Interviewer: What surface of the target does this binder cover?

Designer: A stretch of helices and loops, mixing nonpolar and charged side chains, on the type IV pilus biogenesis protein PilP from Xanthomonadaceae. The binder is a 70-residue minibinder with three helices. Every structure and outcome here is a computed prediction, with no laboratory measurement behind it.

Interviewer: The target sequence is: MPSRSVRLLPLLLACAWPVVAPAQDTADTGHVCASTVEPAQRLACYDRAFPPPPAVQQAATARAVDAFGLPRATTPMRNPQQSAEDADPTAIDARVSSVDHAGGRRTVTLDNGQRWSVEGGIAGPLVAGDVVTIRKGALGSHLLRTPGGVSLRARRVR

The starting binder is: MPDYSRRERREYREIRRRIRRARRRARSPALRRALRAFERLVRELMAMGKFYYPNIAHILEQLEERVAAS

Computed backbone of the complex, before any changes:
């Protein structure tokens, strides 16, 4: 006759197996993406589950342009449909709305609402209506290229 | 503490308010848990400097639609 130990084995197996029910994972979180531990990976999971439509992608790209040249509080997050360049542009083009001279500096207001302080005094003429390219330079710097092809050190002020 | 703009801080507060409202309205325990987990994610992303409103707002819209349909 088998001893008490044989009968206790079935009871231990029964207790262990019911704890690992597949439905418990879904009921615990209410969404499969909620169980991903790393926050950036969890957000990527939601982006796959709820793919951003074109309007959301365009809003994200416009947000990246609005942030161009500002000290970044965030690393741009790429959704599946957004290129790295759209999320963190290396350059922007804009038309000059006005140029102000004050205190020995030029402040350029762009038609996108951005304001940039431009080094170099009178070098590289700039006037309202000019189309300029502002691009990332070394060590967090930026360069504004004038229509005449002059590159000027620039810093975003607004 | 990440250096967010006034617009971004306003958007964060909006998202947090909408999540709490959705949690109050959700009729399913699973959906309430999903919204709590999503709120934790949004707070974590804000603290990490990873709060990107357009994408987060879209995800929340999808969750809100599920609440309305419940």
């Amino acid at each position: 006759m088998p001893s008490r130990s044989v009968r206790l084995l079935p009871l231990l197996l029964a207790c262990a197996w019911p704890v690992v029910a597949p439905a418990q994972d879904t009921a615990d979180t209410g969404h499969v993406c909620a169980s991903t531990v790393e926050p950036a990976q969890r957000l990527a999971c939601y982006d796959r589950a709820f793919p951003p439509p074109p309007a959301v992608q365009q809003a994200a790209t416009a947000r990246a342009v609005d942030a161009f040249g500002l000290p970044r509080a965030t690393t741009p997050m790429r959704n599946p449909q957004q290129s790295a360049e759209d999320a963190d542009p290396t350059a922007i083009d804009a038309r000059v709305s006005s140029v102000d001279h004050a205190g020995g500096r030029r402040t350029v207001t762009l038609d996108n609402g951005q304001r940039w302080s431009v080094e170099g005094g009178i070098a590289g003429p700039l006037v309202a209506g000019d189309v300029v390219t502002i691009r990332k330079g070394a060590l967090g710097s930026h360069l504004l290229r004038t229509p005449g092809g002059v590159s000027l050190r620039a810093r975003r002020v607004r | 503490m990440p250096d967010y703009s006034r617009r971004e801080r306003r958007e964060y507060r909006e998202i947090r308010r909408r999540i709490r409202r959705a949690r109050r309205r959700a009729r399913s325990p699973a959906l309430r848990r999903a919204l709590r987990a999503f709120e934790r994610l949004v707070r974590e992303l804000m603290a990490m400097g990873k709060f990107y409103y357009p994408n987060i707002a879209h995800i929340l819209e999808q969750l809100e639609e599920r609440v309305a349909a419940s």

Each trial makes replacements in the template, meaning the best binder so far. After Ala34→Ser and Leu45→Asn, both in helix 2, how well does it bind?

Designer: Probably less well, according to the prediction. Ser34 gains a hydrogen bond to the backbone of target Ala27, but Asn45 only grazes target Pro39, which leucine rests against. Binder Leu41 and Glu44 also leave that proline. The lost packing may outweigh the new contacts.

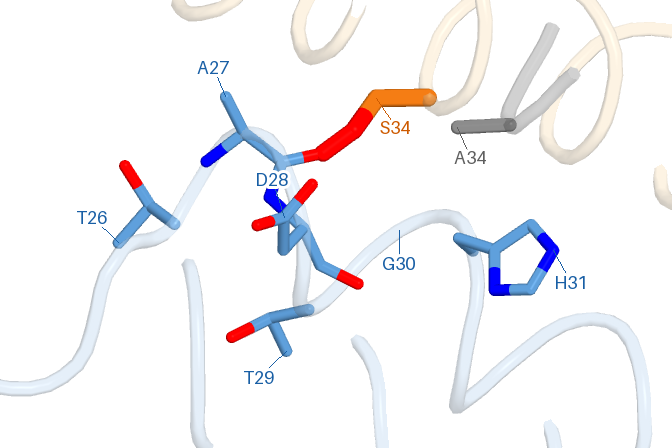
Ala34→Ser beside target Thr26 through His31, with the old side chain gray, the new one orange and target residues blue. In every panel, a dashed line is a polar contact in that particular model; the text counts only contacts that most of the models share.

Interviewer: Glu11→Gln in helix 1, with Leu45→Lys: keep or toss?

Designer: Toss; predicted binding worsens sharply, and the binder has no reliable placement. Glutamine cannot keep Glu11's salt bridge with target Arg63, and lysine puts a charge where leucine meets target Pro39. Either could be responsible.

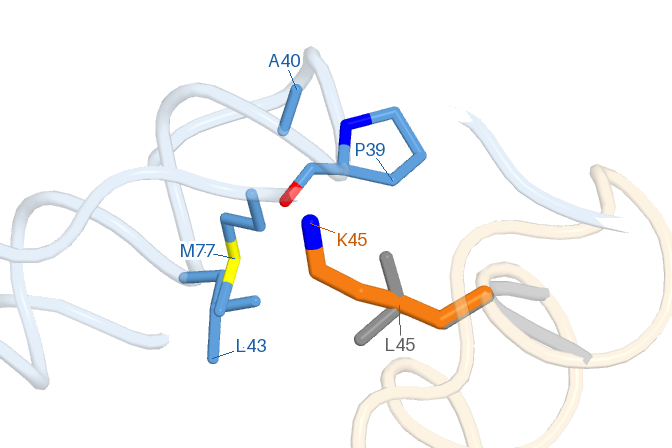
Leu45→Lys laid onto the template's pose, near target Pro39, Ala40, Leu43 and Met77.

Interviewer: Would Glu44→Met in helix 2 and Leu63→Arg in helix 3 strengthen the grip?

Designer: No, the modelled grip is far weaker, with no trustworthy pose. In the template, Glu44 pairs with target Arg42 and Leu63 lies against target Phe50. The replacements plausibly remove a useful charge from one site and add an unwelcome one at the other.

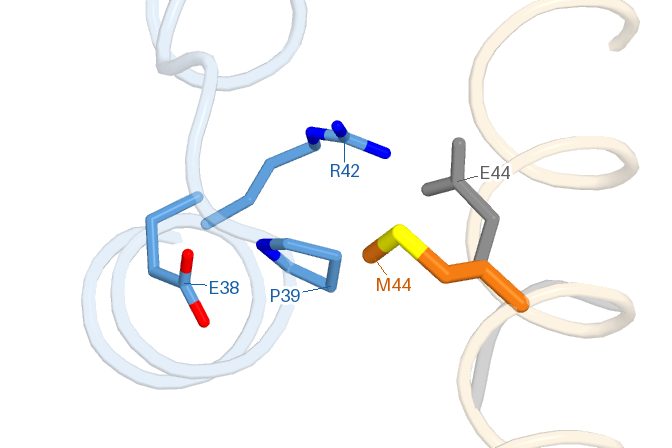
Glu44→Met laid onto the template's pose, near target Glu38, Pro39 and Arg42.

Interviewer: Would Arg7→Phe in helix 1, with Glu44→Arg, help or hurt?

Designer: Hurt, and badly, in the prediction. Two salt bridges disappear, binder Arg7 to target Asp66 and binder Glu44 to target Arg42, and the pose shifts. Phe7 merely brushes target Arg63. Arg44 still touches target Pro39, so the lost charge pairing is a likely cause.

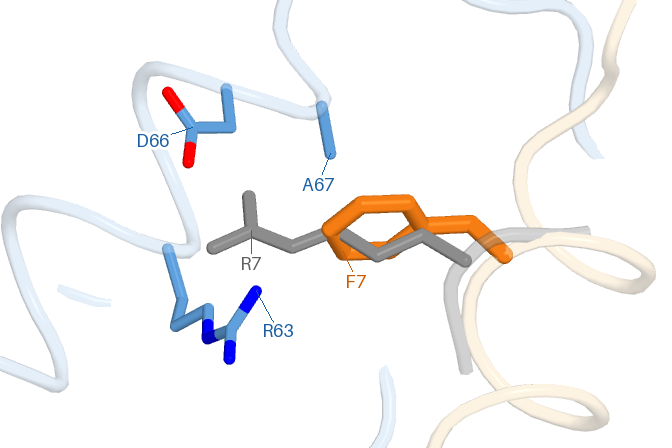
Arg7→Phe near target Arg63, Asp66 and Ala67, with the old binder laid onto the new pose.

Interviewer: How well does it bind after Arg33→Thr and Leu41→Gly, both in helix 2?

Designer: It is expected to bind far less well, and no convincing complex emerges. Arg33 has no steady partner in the template, whereas Leu41 nestles among target Pro39, Arg42 and Tyr46. Glycine would leave that space empty and may loosen the helix, making it the likelier culprit.

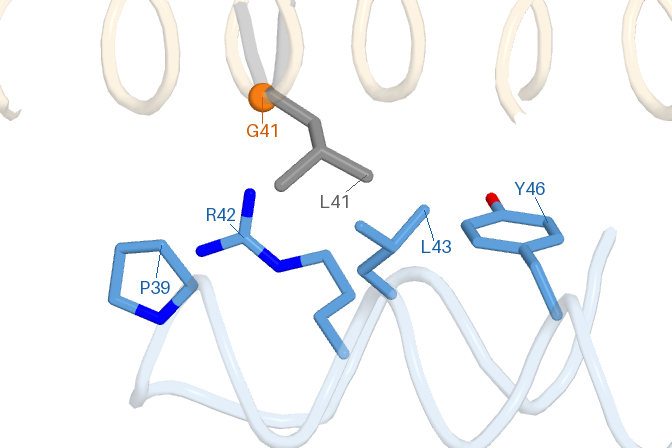
Leu41→Gly laid onto the template's pose, among target Pro39, Arg42, Leu43 and Tyr46.

Interviewer: Tyr52→Phe in the loop before helix 3, and Ile56→Thr within that helix: keep or toss?

Designer: Either; predicted binding is about the same, so the template stays. The pose shifts, and binder residue 52 trades target Pro76 and Met77 for Ala59, Ala60, Arg63, Arg78 and Asn79. Binder residue 56 makes no steady contact in either form. Gains and losses across the interface seem to cancel.

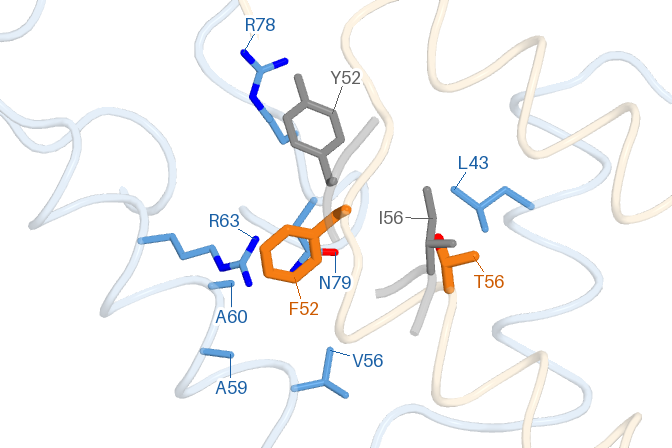
Tyr52→Phe and Ile56→Thr, with target residues including Ala59, Ala60, Arg63, Arg78 and Asn79.

Interviewer: Would Ala30→Arg and Leu41→Phe, both in helix 2, strengthen the grip?

Designer: Yes, predicted binding strengthens, and both enter the template. Phe41 keeps leucine's contacts with target Pro39, Arg42 and Tyr46 and also reaches target Leu43. Arg30 settles against target Gly30, which alanine hardly reaches. The larger ring plausibly fills a mostly nonpolar patch better, though the credit cannot be divided.

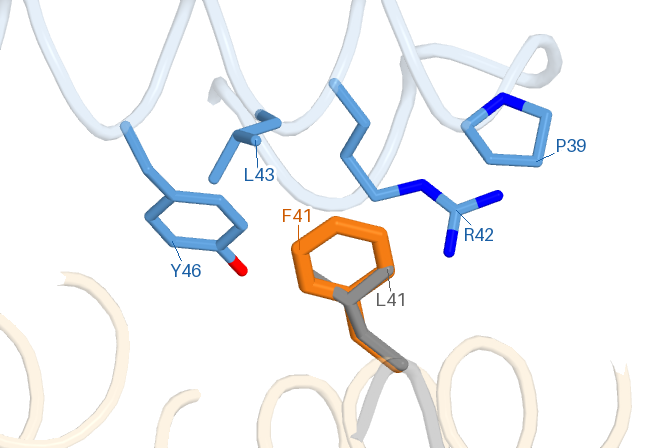
Leu41→Phe among target Pro39, Arg42, Leu43 and Tyr46.

Interviewer: Would Ala34→His with Phe41→Met help or hurt?

Designer: Hurt, as modelled. His34 adds hydrogen bonds to target Tyr46 and the backbone of target Thr29, but Met41 loses target Pro39. Elsewhere, binder Tyr4 leaves target Thr74 and binder Arg66 leaves target Phe50. Flexible methionine may cover its patch less well than a broad ring.

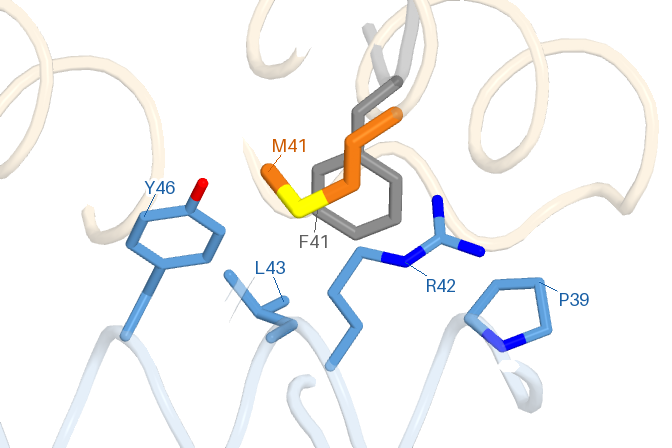
Phe41→Met among target Pro39, Arg42, Leu43 and Tyr46.

Interviewer: After Arg30→Leu and Phe41→Ala, how well does it bind?

Designer: Probably far less well; the prediction finds no dependable pose. Alanine is too short to span target Pro39, Arg42, Leu43 and Tyr46 as the ring does. Replacing Arg30, which lies against target Gly30, may add to the damage.

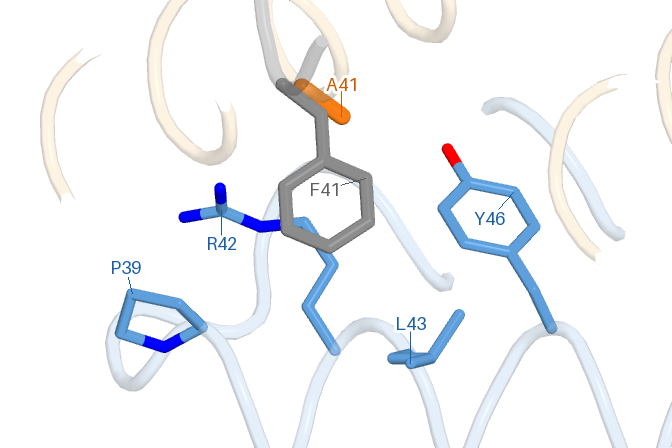
Phe41→Ala with target Pro39, Arg42, Leu43 and Tyr46.

Interviewer: Phe41→Ala paired with Leu63→Gln: keep or toss?

Designer: Toss; computed binding is much worse, again without a credible placement. Glutamine makes a nonpolar position in helix 3 polar, which could matter, but the missing ring is what this trial shares with the previous one.

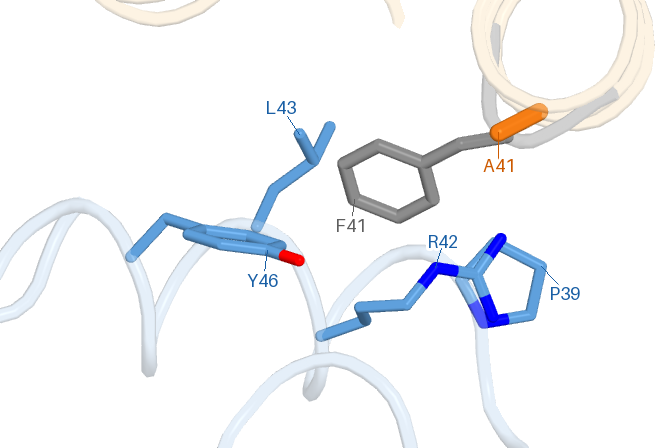
Phe41→Ala beside target Pro39, Arg42, Leu43 and Tyr46.

Interviewer: Would Asp3→Arg in the opening loop, with Tyr52→Ser, strengthen the grip?

Designer: Yes, the predicted grip is stronger, and both join the template. Where Asp3 only skims target Thr74, Arg3 lies against target Arg72 and their backbones form a hydrogen bond, despite the neighboring positive charges. Ser52 keeps target Pro76 but gives up target Ala60. The backbone pairing may explain the gain, but neither replacement is tested alone.

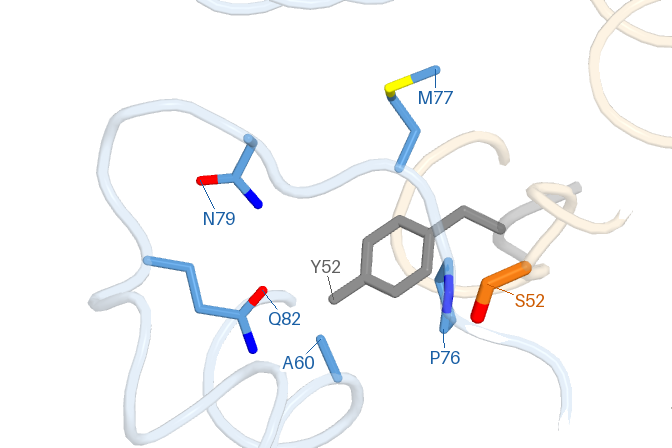
Tyr52→Ser near target Ala60, Pro76, Met77, Asn79 and Gln82.

Interviewer: Would Arg3→Lys with Phe41→Ala help or hurt?

Designer: They are predicted to hurt greatly. Lys3 keeps the charge but loses the packing and backbone bond with target Arg72, while Ala41 retains only target Arg42. Every pairing so far with alanine at binder position 41 fares far worse, which suggests that bulk matters there.

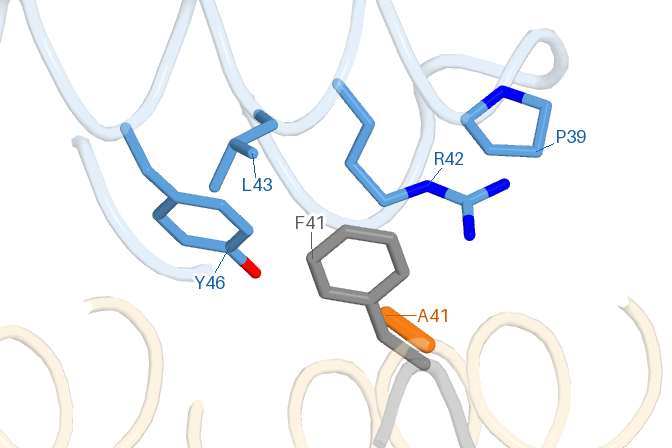
Phe41→Ala near target Pro39, Arg42, Leu43 and Tyr46.

Interviewer: How well does it bind with Glu11→Gln and, in helix 3, Tyr53→Glu?

Designer: Probably less well, going by the prediction. Gln11 loses the salt bridge to target Arg63. Binder residue 53 scarcely reaches that arginine before or after, so the new negative charge apparently cannot stand in for the old one.

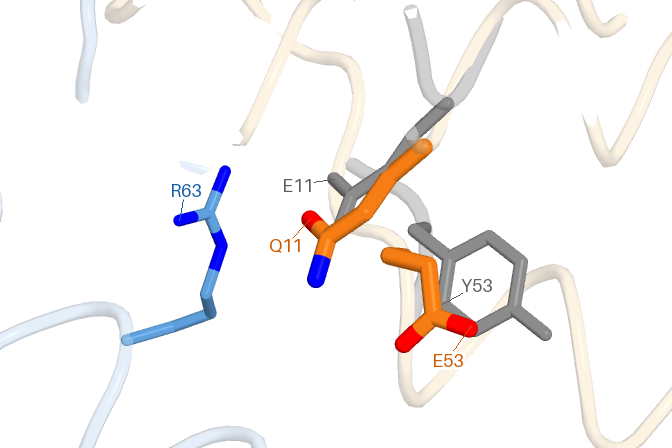
Glu11→Gln and Tyr53→Glu beside target Arg63.

Interviewer: Leu35→Phe in helix 2 and Gln62→Tyr in helix 3: keep or toss?

Designer: Keep; predicted binding improves, and the template takes both. Tyr62 rests on target Phe50 as glutamine does, perhaps with a better fit between two rings. Binder residue 35 has no steady target contact either way, so any effect is presumably indirect. Elsewhere, binder Glu8 and Asn55 gain hydrogen bonds to target Thr74 and Asn79, respectively, while binder Lys50 and His58 lose bonds to the target's backbone.

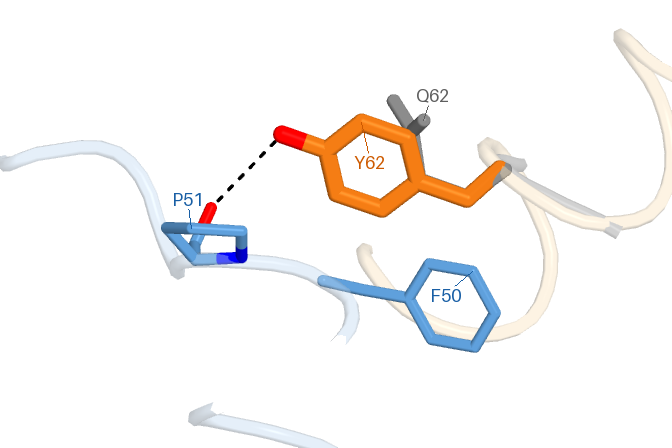
Gln62→Tyr beside target Phe50 and Pro51.

Interviewer: Would Phe41→Leu, with Asn55→Val in helix 3, strengthen the grip?

Designer: No, the computed grip weakens greatly. Leu41 lets go of target Leu43. Val55 loses asparagine's hydrogen bonds to target Asn79 and the backbone of target Met77, making only glancing contacts instead. Leucine is tolerated in the starting binder, so the lost polar bonds may matter considerably, alongside the smaller side chain.

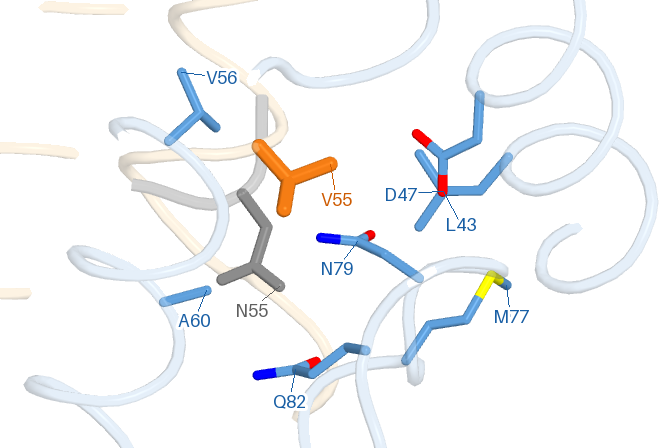
Asn55→Val with target residues including Leu43, Asp47, Met77 and Asn79.

Interviewer: Would Gly49→Leu, in the loop after helix 2, and Tyr62→Met help or hurt?

Designer: Hurt severely, as modelled. The direct contacts explain little: binder residue 49 still only grazes the target, and Met62 still meets target Phe50. However, binder Glu8, Arg30 and Lys50 lose hydrogen bonds to target Thr74, Gly30 and Met77, respectively. Glycine may allow a loop shape that leucine resists, or the tyrosine ring may be missed.

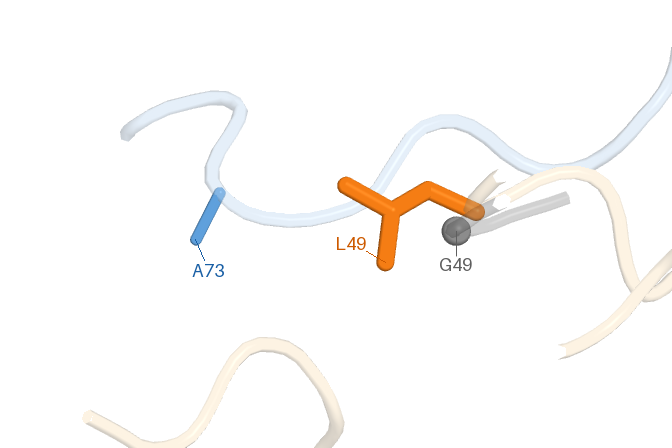
Gly49→Leu near target Ala73.

Interviewer: Which design is best overall?

Designer: The template carrying Asp3→Arg, Ala30→Arg, Leu35→Phe, Leu41→Phe, Tyr52→Ser and Gln62→Tyr. It is predicted to bind far better than the start, and its interface is modelled with confidence.

Its sequence is: MPRYSRRERREYREIRRRIRRARRRARSPRLRRAFRAFERFVRELMAMGKFSYPNIAHILEYLEERVAAS

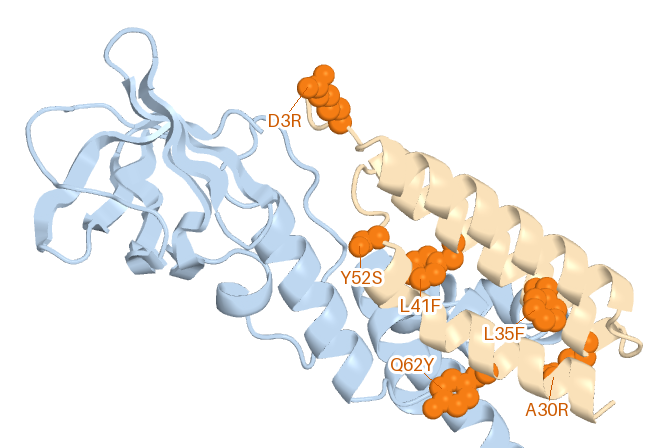
The whole final complex, with the target pale blue, the binder pale orange and side chains that differ from the start as orange spheres.

Interviewer: What does this target want from a binder?

Designer: The replacements all come in pairs, so preferences at single positions are inferences. The predictions favor a large hydrophobic side chain at binder position 41, best of all phenylalanine among those tried, against target Pro39, Arg42, Leu43 and Tyr46. They also favor nonpolar Leu45 nearby, and binder Ile59 and aromatic Tyr62 over target Phe50.

Around that core, they favor matched charges: binder Arg7 with target Asp66, binder Glu11 with target Arg63, and binder Glu44 with target Arg42. Binder Arg3, Glu8, Lys50 and Asn55 supply hydrogen bonds along the target loop from Arg72 to Asn79, and binder Arg30 bonds to the backbone of target Gly30. A small serine suffices at binder position 52.

On the binder, the predictions argue against shrinking residue 41, making 45 or 63 polar or charged, removing the paired charges, swapping Asn55 for a nonpolar residue, or adding bulk at Gly49.